The starting design is a nanobody that lays its three binding loops, CDR1 to CDR3, and part of its framework against the lichenan-specific phosphotransferase enzyme IIB component from Clostridium. Every structure and outcome here comes from computation, not from measured binding.

Target sequence: MVKIILFCGAGISSSILATRMREAARKMHIELSVEAYPENGFEKYLNDADAVLLGPQIRYLHDKLKKICMEKRIPVDIISNTDYGMMKAENILNLVLRLIDNNKENHI

Starting nanobody: EVQLVESGGGQVETGGSLRLSCQASGSLLDALFVAWFRQRPGKEREFVATIFGRAGGTTYGSSVKGRFTISRDNAKSTVYLQMNSLKPEDTAVYYCYAYSGLSASWGQGTQVTVSS

In silico complex, binder last:
């Protein structure tokens, strides 16, 4: 199963977004899982992740997280302010699907 | 807008093998993923296997893992499902599904019947 890790900062909206992404994945017939975690100590959540998404509120972690994930060959991207604020789960799932596809094409 | 046509279904004895084909009317390179689903008699449609994008990462349903293999031939715009060690419980209509990010398409299905 494809595993997506979501770091969005603290609060209920990351749990709601993860739930909406799971619902959209079911409707889109995508076999994947989404788990949301606090960004504090993010390295411990990276095991077996196929992709990592960052909420726009923690964009400042992108360079640090990308460096670590690159060593593990895990693609990382940031959810746009619009998609996050409006909880556009289908758009976010399409982003992650393209992210995974591009990462597998680029691996050495 | 991709049109999908399944073929390769039929009747086979327990322990036998079949290969299903799903041919697309366009390039499968446009699909973000292609999947096989099946509908067993009296059951809801269930996931069988997925092949992702151009790189071809795959996932399988627990009941078929190790027995079924999904693959693709981009030159022929075709996705295959190789089904080995077939059991009566595999009897179903098998559907191909393609998702492009803009649209989704189902094939019309192909019947697989596994006799005891």

Residues are numbered sequentially along each chain, not by an antibody scheme. The binder's Leu32, Phe33, Phe52 and Tyr99 gather around Leu97 on a target helix. Its framework meets target His29 and Glu31, while Arg54 in CDR2 forms salt bridges with target Asp101 and Glu105. Each variant is compared with the working design, the best one so far.

Y97I, in CDR3, ranks worse. The original tyrosine hydrogen-bonds to the backbone of target Met28 and rests against His29. Isoleucine has neither the hydroxyl nor the reach, which may explain why the variant cannot be placed reliably.

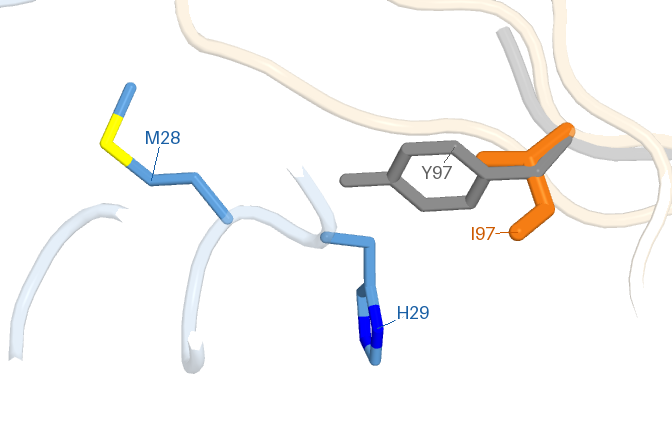
Y97I laid onto the earlier pose near target Met28 and His29, with the old side chain gray, the new one orange and target residues blue. Dashes in these pictures mark polar contacts in a single prediction; the text goes by what most predictions agree on, which may be fewer bonds.

With G57E, in CDR2, computed binding goes down. Gly57 only grazes target Lys104. A glutamate might seem a natural partner for that lysine, but the variant's position is too uncertain to show any pairing.

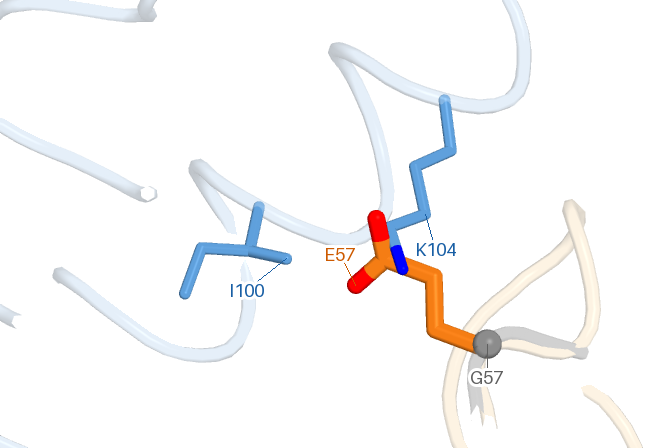
G57E laid onto the earlier pose, with target Ile100 and Lys104.

Y97F weakens the modelled interaction and leaves the pose in doubt. Phenylalanine keeps the ring that meets target His29 and removes only the hydroxyl, suggesting that the hydrogen bond to Met28 matters.

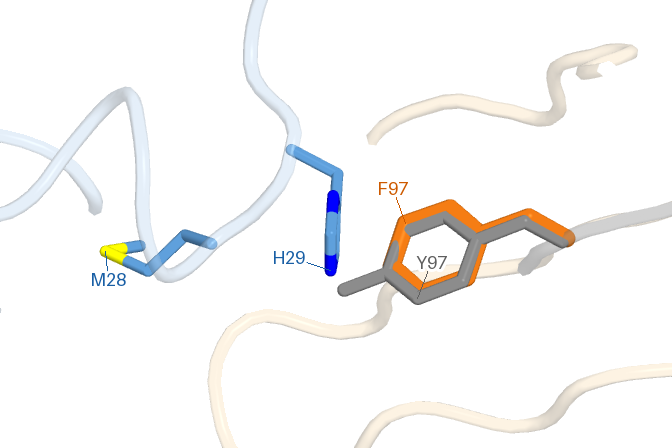
Y97F laid onto the earlier pose, beside target Met28 and His29.

F33W, in CDR1, ranks worse. Phe33 lies against target Ile30 and Leu97. Tryptophan may be too bulky for that nonpolar spot, though there is no dependable structure to confirm it.

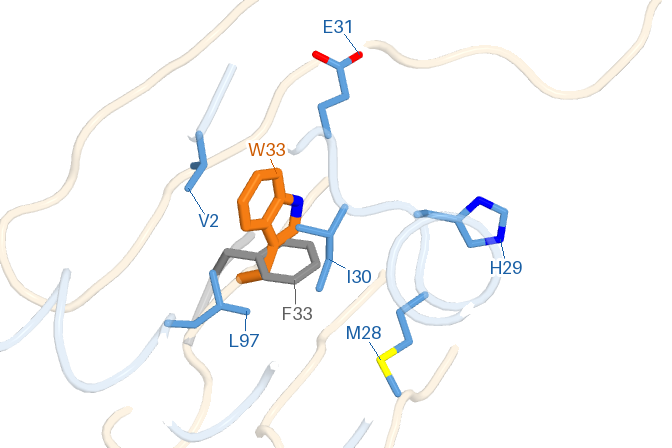
F33W among target residues including Ile30 and Leu97.

F33H lowers computed binding, again with an uncertain pose. Histidine is smaller and more polar than phenylalanine, so it is probably a poorer partner for the hydrocarbon side chains of target Ile30 and Leu97.

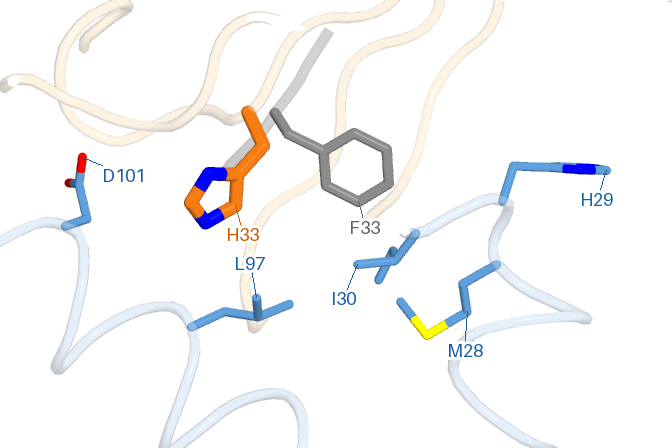
F33H near target His29, Ile30 and Leu97.

Combining F33W with Y97D also ranks worse, and no clear placement emerges. The pair enlarges the ring beside target Ile30 and trades the tyrosine that bonds to Met28 for a short acid. F33W is unfavorable alone, so the aspartate's share is unknown.

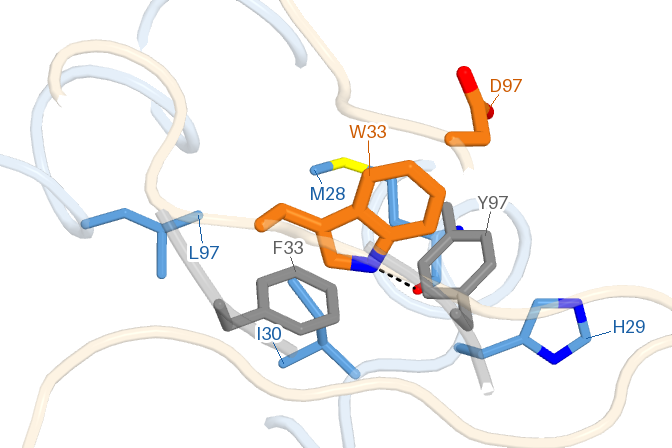
F33W and Y97D with target Met28, His29, Ile30 and Leu97.

T59D, in CDR2, leaves computed binding about the same. Thr59 touches target Met1, whereas the aspartate forms a salt bridge with target Arg59 and a hydrogen bond to Asn81. These new partners come with a different pose of the nanobody, and the replacement is not kept.

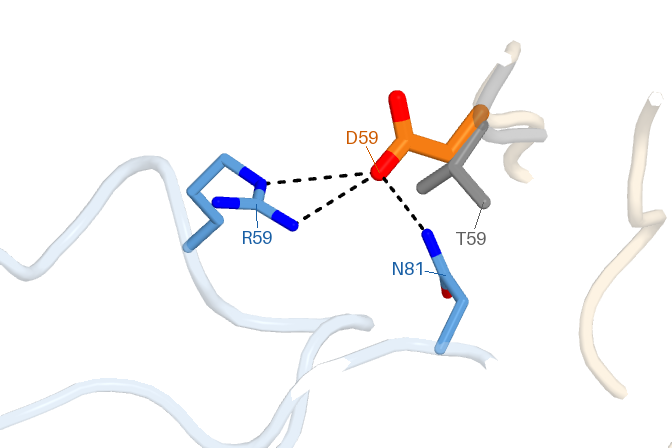
T59D with target Arg59 and Asn81, the old binder laid onto the new pose.

After L32W, in CDR1, the modelled interaction gets weaker. Leu32 makes a nonpolar contact with target Leu97. A large double ring could crowd that helix, although the variant's pose is unresolved.

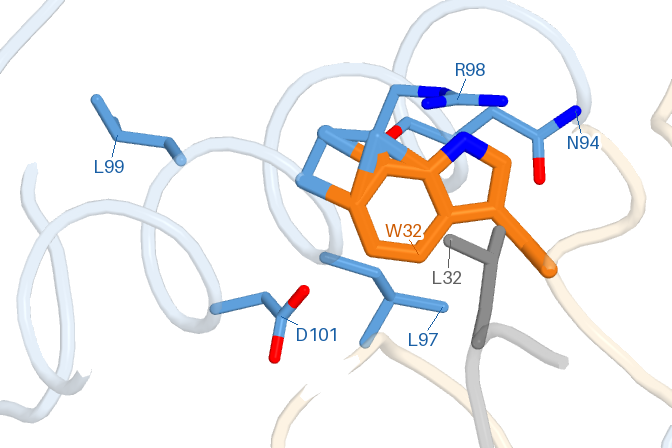
L32W beside target Asn94, Leu97, Arg98 and Asp101.

A55S, in CDR2, ranks better and becomes the working design. Alanine simply rests against target Lys104. Serine keeps that contact, adds others with Asp101 and Glu105, and hydrogen-bonds to Asp101 through both backbone and side chain. A small hydrogen-bond donor appears well suited to this acidic end of the helix.

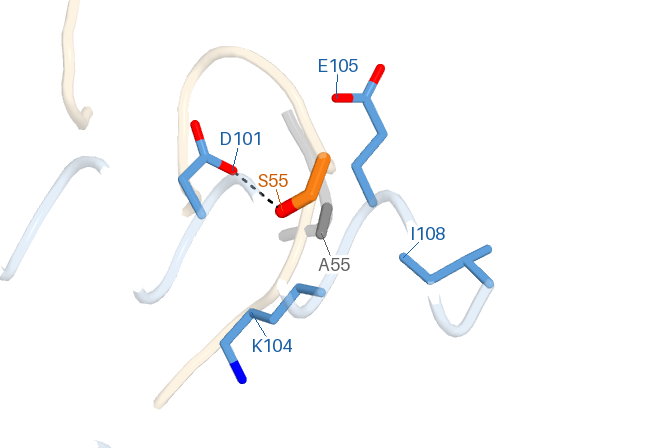
A55S with target Asp101, Lys104, Glu105 and Ile108.

Y99P, in CDR3, sends computed binding sharply down. Tyr99 spans target Met28, Asn94 and Leu97 and hydrogen-bonds to Asn94. Proline cannot cover that distance and also restricts the loop's backbone, and either could explain the lack of a credible pose.

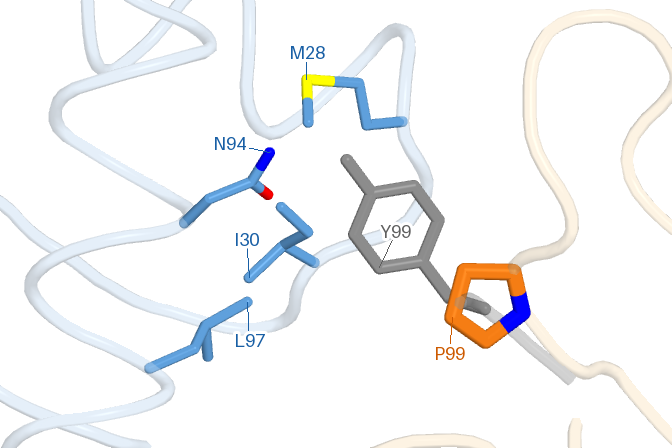
Y99P laid onto the earlier pose, with target Met28, Ile30, Asn94 and Leu97.

Together, F52L and G53K in CDR2 rank far worse. Phe52 covers target Leu97, Ile100, Asp101 and Lys104, while Gly53 just brushes Asp101. Losing the broad ring is a plausible cause, but the lysine may contribute too, and the uncertain structure cannot separate them.

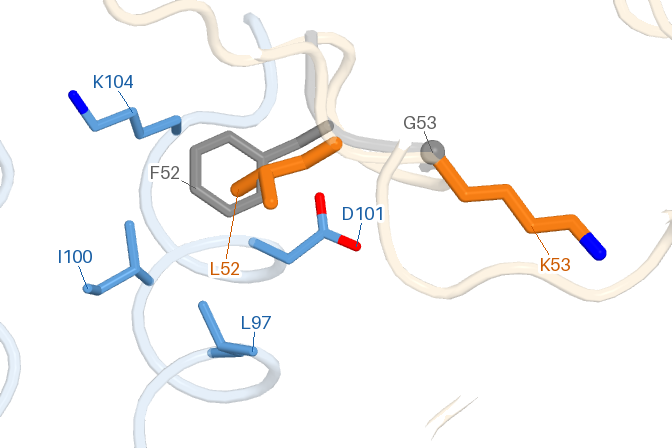
F52L and G53K with target Leu97, Ile100, Asp101 and Lys104.

G53L makes the modelled interaction much stronger and is carried forward. Where glycine hardly reached target Asp101, Leu53 hydrogen-bonds to it through the backbone. Binder Arg54 now leans on Asp101 too, and Ser55 gains a backbone-to-backbone bond with it, while giving up its side-chain bond and its contact with target Lys104. The leucine seems to work by reshaping the loop around the aspartate.

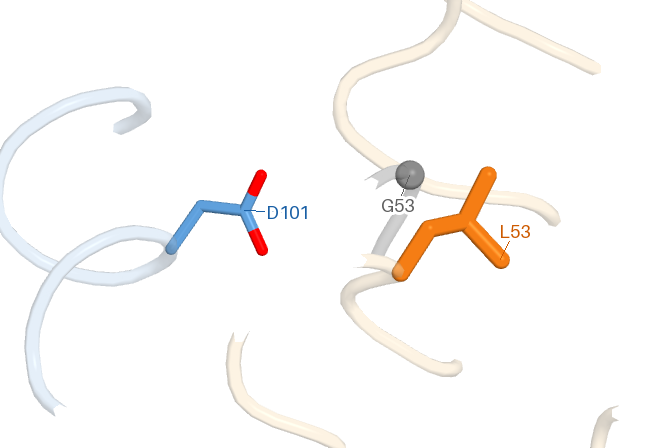
G53L beside target Asp101.

R54V ranks far worse. Valine preserves the arginine's backbone hydrogen bond and contact with target Asp101, but neighboring Leu53 loses its own bond to that residue. Valine branches close to the backbone and may distort the loop, and removing a positive charge near an acid could add to the cost.

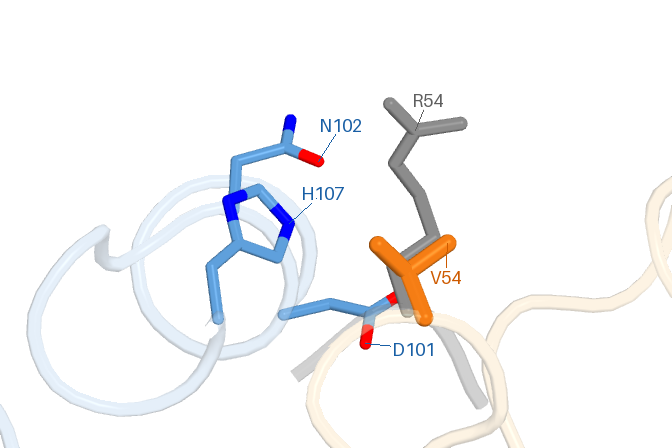
R54V with target Asp101, Asn102 and His107.

With L32I and F33L, computed binding goes up, and both join the working design. Leu32, which by now touches only target Arg98, gives way to an isoleucine that reaches Leu97, Arg98 and Asp101. Leu33 keeps the phenylalanine's contact with target Ile30 but lets go of Leu97. The two CDR1 residues may divide the surface more comfortably, though neither can be credited alone.

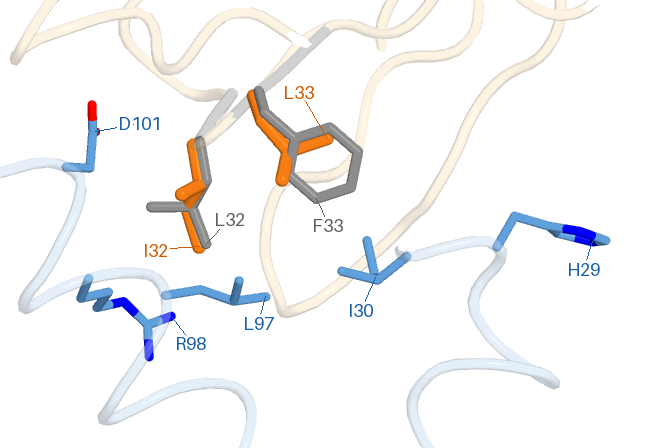
L32I and F33L with target Ile30, Leu97, Arg98 and Asp101.

F52S paired with Y99N greatly weakens the modelled interaction. Phe52 lies against target Val2, Leu97, Ile100 and Asp101, and Tyr99 against Met28, Ile30 and Leu97, with a hydrogen bond to Asn94. Two small polar residues probably leave much of this nonpolar patch uncovered, and the variant finds no settled position.

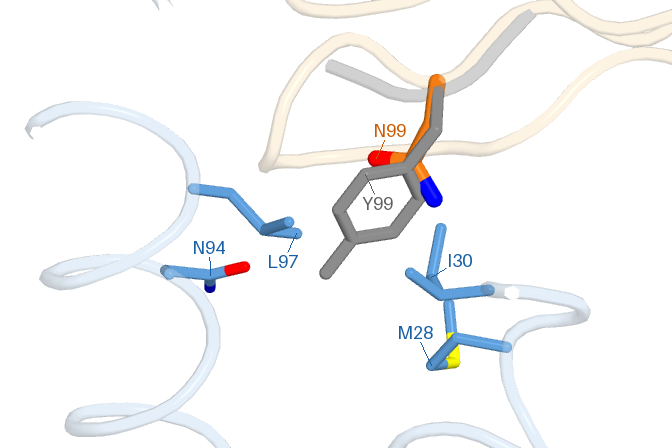
Y99N laid onto the earlier pose, with target Met28, Ile30, Asn94 and Leu97.

L33R brings a steep drop in computed binding. Arginine still touches target Ile30 and even adds a hydrogen bond to the backbone of His29, so the contacts alone do not explain the result. One possibility is the cost of putting a charge in nonpolar surroundings.

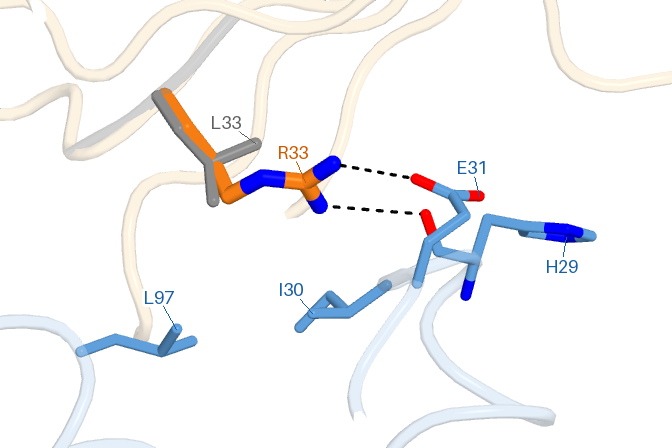
L33R with target His29, Ile30, Glu31 and Leu97.

The variant carrying L53I and G57D ranks far worse and has no trustworthy pose. In the working design, Leu53 bonds to target Asp101 and Gly57 skims Asn106. Isoleucine's branching might upset the loop, or an acid might be unwelcome at binder position 57, as G57E suggested.

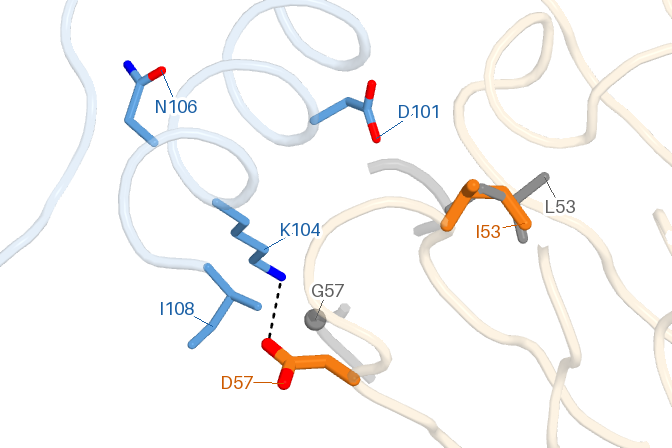
L53I and G57D with target Asp101, Lys104, Asn106 and Ile108.

G57L strengthens the modelled interaction and is kept. Leucine turns glycine's glancing approach to target Asn106 into a fuller contact and also reaches Asp50. That nearby acid offers a possible reason why a neutral side chain helps where the glutamate and aspartate variants fell back.

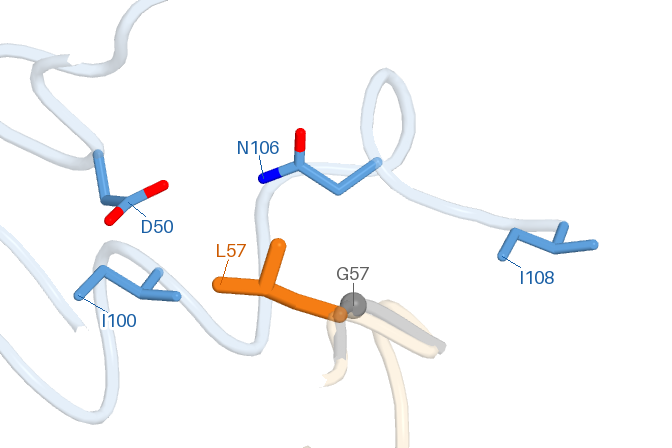
G57L with target Asp50, Ile100, Asn106 and Ile108.

The best design overall carries L32I, F33L, G53L, A55S and G57L. It ranks far better than the start, and its interface is predicted with confidence.

Final nanobody: EVQLVESGGGQVETGGSLRLSCQASGSLLDAILVAWFRQRPGKEREFVATIFLRSGLTTYGSSVKGRFTISRDNAKSTVYLQMNSLKPEDTAVYYCYAYSGLSASWGQGTQVTVSS

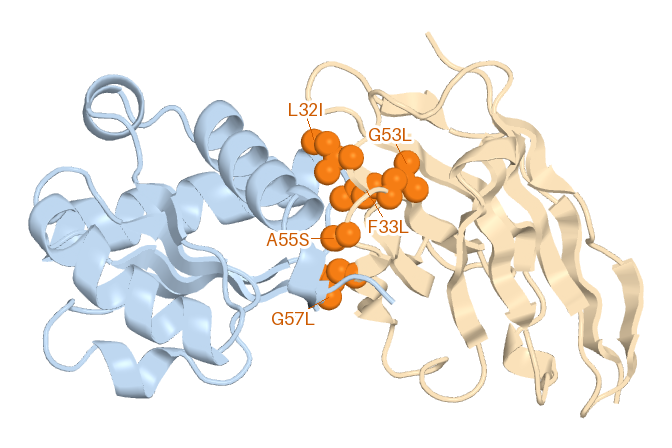
The final complex, with the target pale blue, the binder pale orange and the side chains that differ from the start as orange spheres.

Against this target, the predictions favor nonpolar cover for the patch around Ile30 and Leu97. The binder supplies it with aromatic rings at Phe52 and Tyr99 and medium-sized aliphatic side chains at positions 32 and 33. Beside the patch, binder position 97 does best as tyrosine, whose hydroxyl reaches the backbone of target Met28.

They also favor a CDR2 loop that presents its backbone to target Asp101, achieved here with Leu53, Arg54 and Ser55, along with a neutral leucine at position 57 near target Asp50. In the binder, they argue against tryptophan at 32 or 33, polar or charged residues at 33, valine at 54, acids at 57, and replacements that strip the rings from 52 and 99.